# Redesigning a nanobody against dUTPase

The target is dUTPase: MISKDIDLIKEMLQMQAKLDEAIMKEYGLEEIEEEKLNMAILDEIGELTHELKANWCWWKKTQAPVDDAKVLEELVDVWHFILSYTNKFNDGVSMFDTGVVYFNQDYEFYSSKMNFDKTAFTNMLSMLIESWFDRLAVLTVITEHLGFTIEQVYSAYCDKNKVNYQRLESGY

The starting nanobody, numbered sequentially along its chain: EVQLVESGGGLVQAGESLRLSCAASGSVSDFFRIGWYRQPPGKQREGVAAINFLDEPVYAESVKGRFAISKANAKNTVYLQMNSLRPEDTAVYYCKVDMKRSRYWGQGTQVTVSS

Computed backbone of the complex, before any changes:
């Protein structure tokens, strides 16, 4: 059970909804296209796996070790888009009601698989792309597997959220 | 591609029972979650009960212990047994299926519970 972490995730969902609303107003958008958001998620997963390169790139003779700060930065970018997806495509069921029950059910399931299956990490990265309705639970399990707490993600998300508002004000 | 048809709604008195059915046409073999949502008069749609691909049910707190969801795989049908109905259960009830990359809603069936 991750009840404190659920409260932090709920706060990030609220912050993301406000940021998304500000972005849509600034660019005169009436909606965020689901397929473009899916492409953004795919792109950021690629950036995340790139920062883990020392763990999987067997053909490079020398490599810098994994930089946890850069991993967290890319991980937060994945959080950004999946939070946006969850808010926009939750079909009227939110994390604040029955959505929390769905999240906990999915989290316990995927947490269990990560403990028993040597290929589970790679499979779960793939699931972020393929399985749209359990993305938030899968991402939470991936986050913990990489050695980060939800509190660390929350702190980095808040910093990134401020940067995103600054970019919006400057006409980025 | 998938059509969902709800049935079994109607008018009942408080304390009575109803059984809703949701029949799926088309392929739902790759479903992730299928379940029931409701929209009370003048309120937003809310989740009621769902069952996942591992046959694990989930319930809203307001219906826990009174409602039971079940699935008949051979008939592509999901049932919601609603016991001890209350006036606040009055709503349009919708069936929904979540697939990996798509979602489908039924048209809804009215449930009215009079005091």

Every structure and binding change here is a computed prediction, not a measurement.

## I34W and Y59I

The binder's I34, in CDR1, has no steady target contact, and Y59, in CDR2, only grazes the target's V101. Would I34W with Y59I make predicted binding worse or better?

Much better. Neither new side chain holds a target contact. Elsewhere, the binder's G47 gains a backbone hydrogen bond with the target's G92, while the binder's R101 stops packing on the target's W132. The benefit may be indirect, through the nanobody's shape, and neither swap can claim it alone. Both carry forward in the reference, the design to beat.

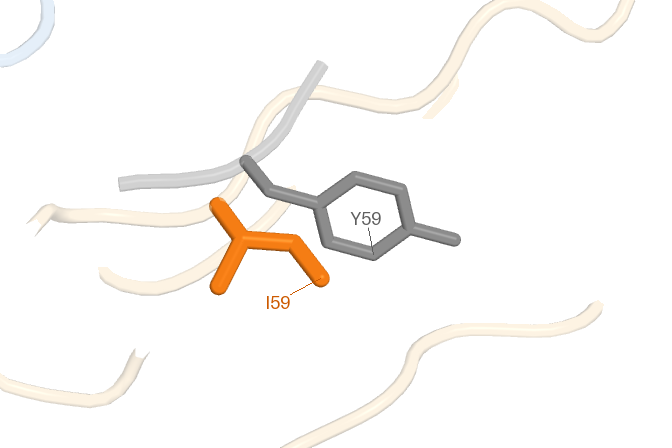
Y59I, with no target residue near enough to draw; close-ups show old side chains in gray, new ones in orange and target residues in blue. Only one of the repeated predictions is pictured each time, with dashes for its possible hydrogen bonds; only those that persist from model to model count as bonds in the text.

## E56Q and R103A

E56, in CDR2, brushes the target's Q105. R103, in CDR3, forms salt bridges with the target's E34 and D91 and packs on its W132. Is E56Q with R103A a predicted downgrade?

Yes, a large one. The model no longer places the binder confidently. Removing a positive charge from between two acidic residues is the likely cause, though E56Q could contribute.

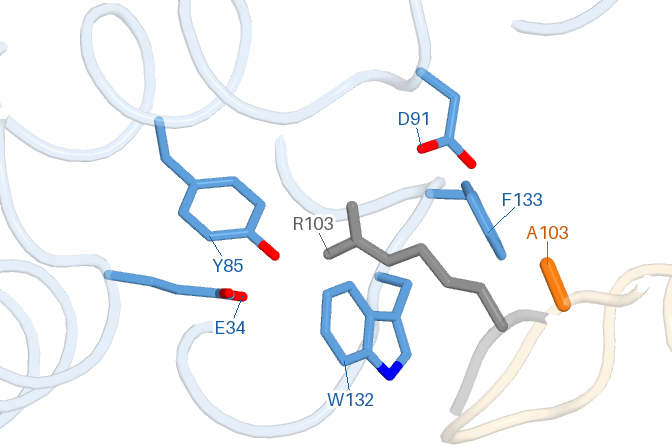
R103A beside the target's E34, Y85, D91, W132 and F133.

## E56S and S102Y

E56 has just that light touch on the target's Q105, and CDR3's S102 has no lasting contact. Do E56S and S102Y help or harm modelled binding?

They harm it. S56 hydrogen-bonds to the target's Q105 and Y102 skims its W132, so the contacts don't explain the decline. A new hydrogen bond does not guarantee a gain.

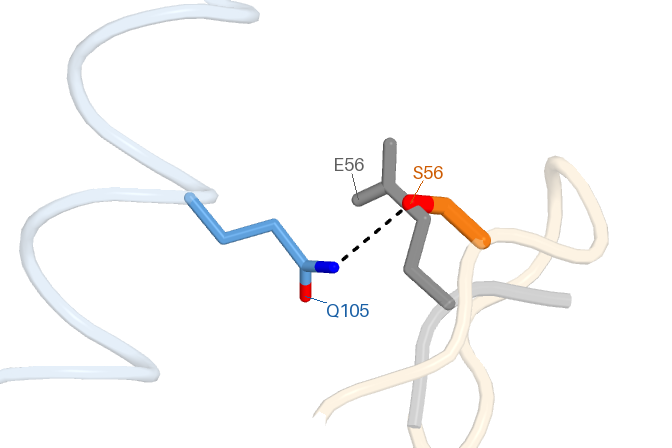
E56S with the target's Q105.

## F32L

F32, in CDR1, packs against the target's D106, Y110 and F133. Should we expect worse or better binding from F32L?

Worse. Leucine keeps only the F133 contact. Its branched side chain may fit this patch less comfortably than the flat ring does.

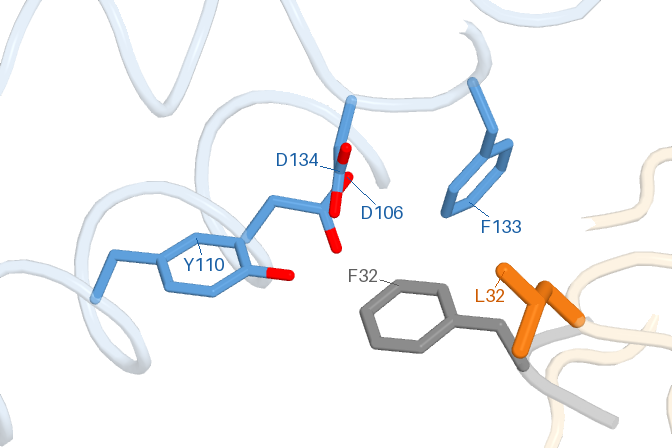
F32L near the target's D106, Y110, F133 and D134.

## R101T and S102A

In CDR3, R101 grazes the target's E130, while S102 has no steady partner. Does the model see R101T with S102A as a step down?

It does. T101 still grazes the target's E130, and A102 lightly touches its W132. The contacts say little, but losing a positive charge near E130 may matter.

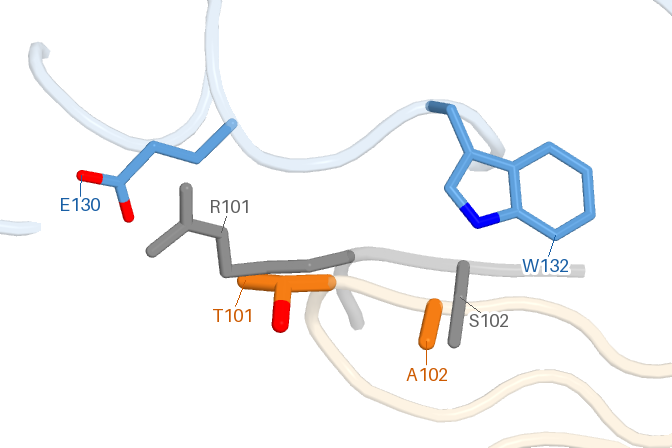
R101T and S102A with the target's E130 and W132.

## V58A

V58, in CDR2, rests on the target's V101 and Y102. Is V58A predicted to help or harm?

It helps. Alanine keeps both contacts, and the binder gains hydrogen bonds from R33 to the target's Q105 and from G47's backbone to the target's T98. The smaller side chain may let the surfaces settle closer, even though the binder's E46 now sits near a like charge, the target's D97. V58A joins the reference.

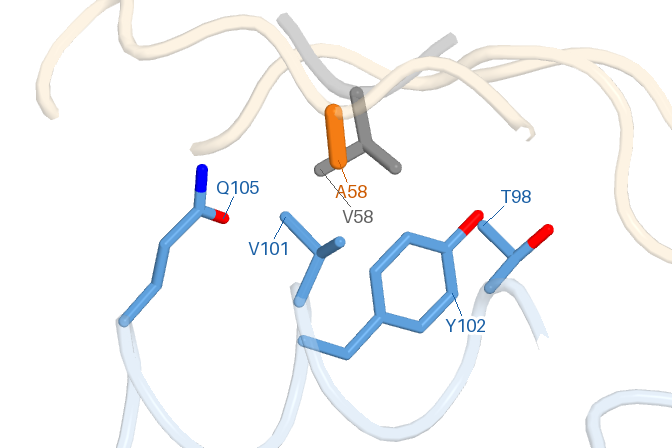
V58A with the target's T98, V101, Y102 and Q105.

## F53I and L54W

In CDR2, F53 packs on the target's F109, which L54 only just reaches. Would F53I with L54W leave predicted binding worse or better?

Far worse. W54 packs on F109, but I53 loses its hold, and the binder's F32 leaves the target's D106 and Y110. A regained salt bridge from the binder's R103 to the target's E34 does not compensate. Moving the aromatic ring one position along may disturb the neighboring fit.

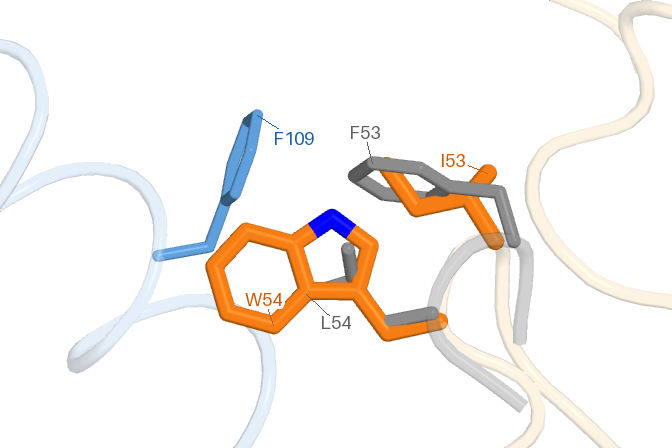
F53I and L54W with the target's F109.

## F32I and F53L

The binder's F32 covers the target's D106, Y110 and F133, and its F53 meets the target's F109. Are F32I and F53L together a computed downgrade?

Yes, by a wide margin. Neither replacement keeps a steady contact, and the binder's K96 and W105 stop packing on the target's D91. Both swaps are hydrophobic, so the missing ingredient is probably shape or reach.

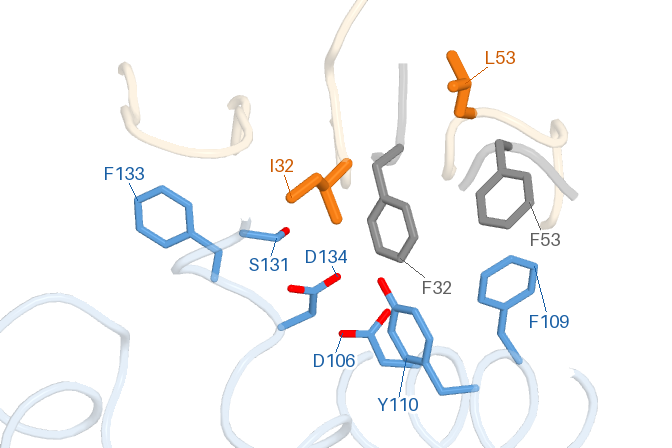
F32I and F53L near the target's D106, F109, Y110, F133 and neighbors.

## F32M

The reference still has F32 against the target's D106, Y110 and F133. Does F32M help or harm predicted binding?

Neither, really. Methionine retains only F133, and the binder's R101 loses a salt bridge to the target's E130. Leucine keeps the same contact yet fares worse, perhaps because methionine's flexible, unbranched chain adapts more easily. The reference stays as it is.

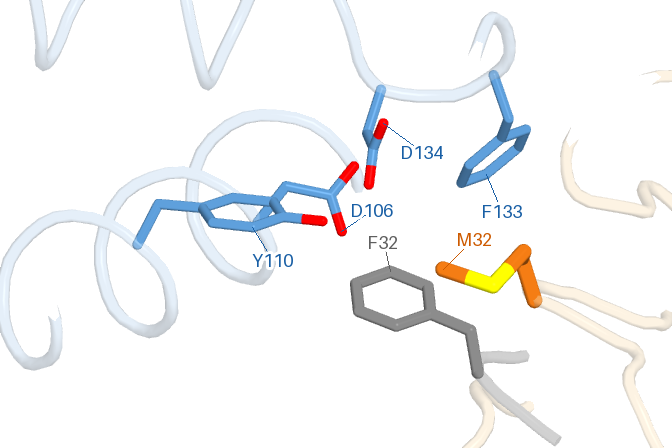
F32M near the target's D106, Y110, F133 and D134.

## A50L

A50, in CDR2, sits against the target's Y102. Would A50L make the modelled binding worse or better?

Much worse. Leucine still packs on Y102, and the binder's R103 picks up the target's E34. But the binder's F32 loses the target's D106 and Y110, and its R33 loses the hydrogen bond to the target's Q105. The added bulk probably wedges the surfaces apart, which fits the gain from shrinking position 58 beside the same tyrosine.

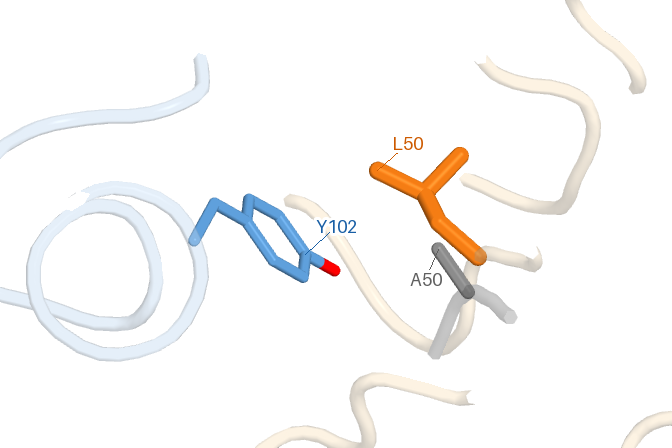
A50L with the target's Y102.

## P57T and R103I

The backbone of P57, in CDR2, hydrogen-bonds to the target's Q105. The binder's R103 pairs with the target's D91 and leans on its W132. Is P57T with R103I predicted to fall behind the reference?

Yes, far behind, with no reliable binding position. Isoleucine cannot form a salt bridge, and replacing proline may loosen CDR2. Either could be responsible.

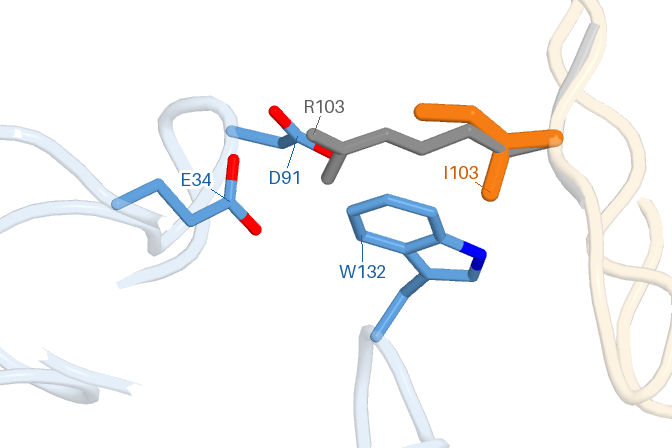
R103I laid onto the reference pose, with the target's E34, D91 and W132.

## E56Y and R101M

The binder's E56 brushes the target's Q105. Its R101 now forms a salt bridge with the target's E130 and a backbone hydrogen bond with W132. Should E56Y and R101M be expected to help or harm?

They harm predicted binding severely, leaving the placement uncertain. Methionine offers length without charge, which may suit E130 poorly. Still, the R101T design also lacks that charge and keeps a pose, so the bulky tyrosine may share the blame.

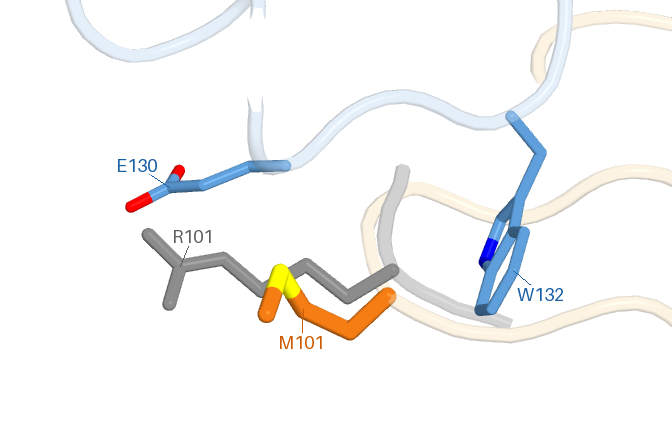
R101M laid onto the reference pose, with the target's E130 and W132.

## F53K and R103Q

The binder's F53 lies on the target's F109, while its R103 engages the target's D91 and W132. Is binding predicted to be worse or better with F53K and R103Q?

Far worse, and the model settles on no trustworthy pose. Lysine brings charge to an aromatic contact, and glutamine removes it from an acidic patch. Every design replacing R103 so far loses its pose, which suggests the arginine matters, although each carries a second swap.

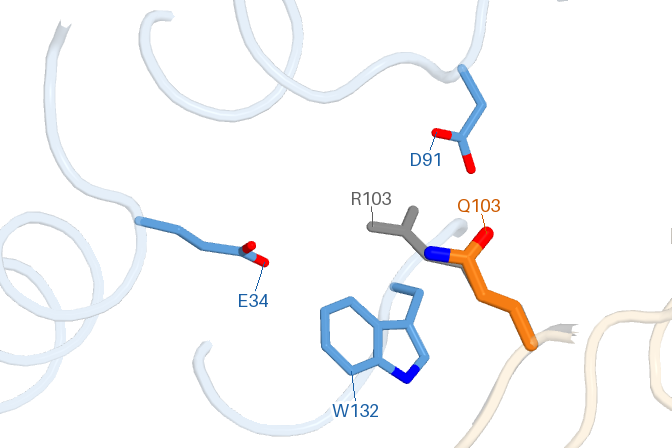
R103Q laid onto the reference pose, with the target's E34, D91 and W132.

## R33P and D98L

R33, in CDR1, packs on the target's Y102, hydrogen-bonds to Q105 and forms a salt bridge with D106. CDR3's D98 packs on the target's F133. Is R33P with D98L a downgrade in the prediction?

Yes, a steep one, and the binder's position becomes unclear. Proline cannot supply arginine's reach or charge and may distort the backbone. The effect of D98L cannot be separated out.

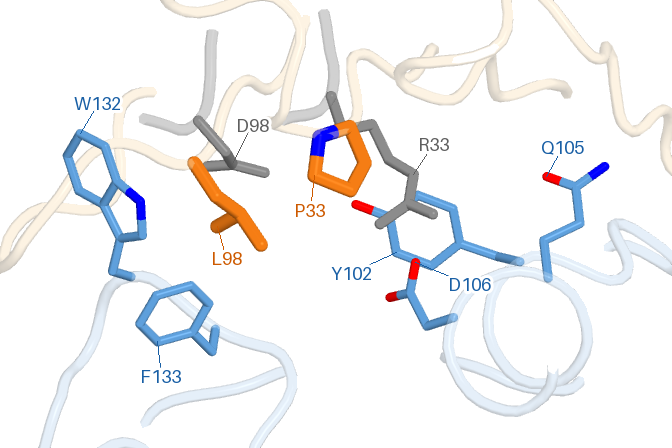
R33P and D98L near the target's Y102, Q105, D106, W132 and F133.

## V28T and F32M

In CDR1, V28 makes no steady target contact, while F32 packs on the target's D106, Y110 and F133. Do V28T and F32M help or harm computed binding?

They help. T28 has no stable contact either, and M32 keeps only F133. The binder's R33, L54 and K100 gain packing on the target's F133, F109 and S131, respectively. The binder also loses its Y37 contact with the target's V93 and its hydrogen bonds from R33 to the target's Q105 and from G47 to the target's T98.

Since F32M alone is about even with the same reference, V28T appears to make the difference, at least alongside methionine, perhaps by adjusting the loop. Both swaps are kept.

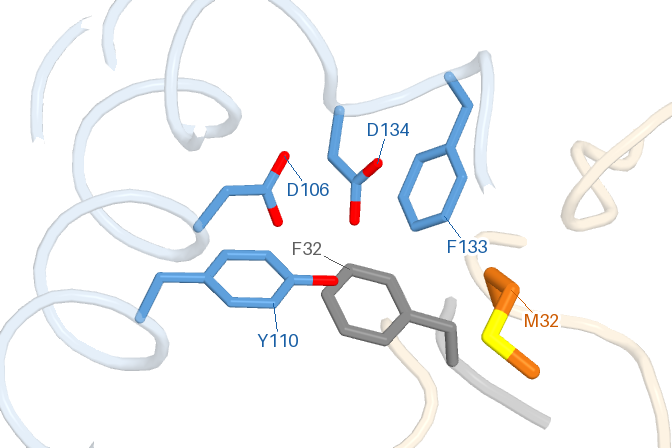
F32M, here paired with V28T, near the target's D106, Y110, F133 and D134.

## What this target wants from a binder

The best design carries V28T, F32M, I34W, V58A and Y59I. Its modelled interface is confident, and it is predicted to bind far better than the start.

Final sequence: EVQLVESGGGLVQAGESLRLSCAASGSTSDFMRWGWYRQPPGKQREGVAAINFLDEPAIAESVKGRFAISKANAKNTVYLQMNSLRPEDTAVYYCKVDMKRSRYWGQGTQVTVSS

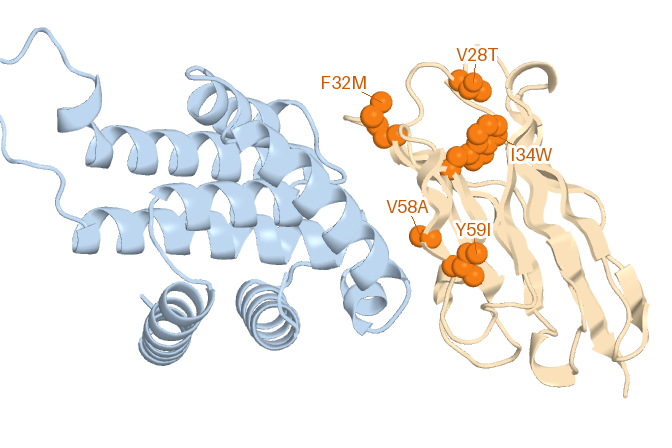
The final complex, with the target pale blue, the binder pale orange and the changed side chains as orange spheres.

The predictions favor positive charge facing the target's acidic residues. The binder's R33 pairs with the target's D106 while packing on Y102 and F133. Its R103 ends up paired with the target's E34 and hydrogen-bonded to Y85 and the backbone of F89. The binder's K100 and R101 hold the target's loop from E130 to W132.

Against the target's V101 and Y102, they favor small side chains, with alanine at binder positions 50 and 58. The target's F109 appears to suit the binder's F53 and L54, and its F133 accepts phenylalanine or methionine at binder position 32. The binder's P57 adds a backbone hydrogen bond to the target's Q105. Binder positions 28, 34 and 59 suggest that swaps without direct contacts can also pay off.

The predictions argue against bulk at binder position 50 and leucine at 32. With less certainty, because the swaps come in pairs, they also discourage isoleucine at 32 and replacing F53, R33, R101 or R103.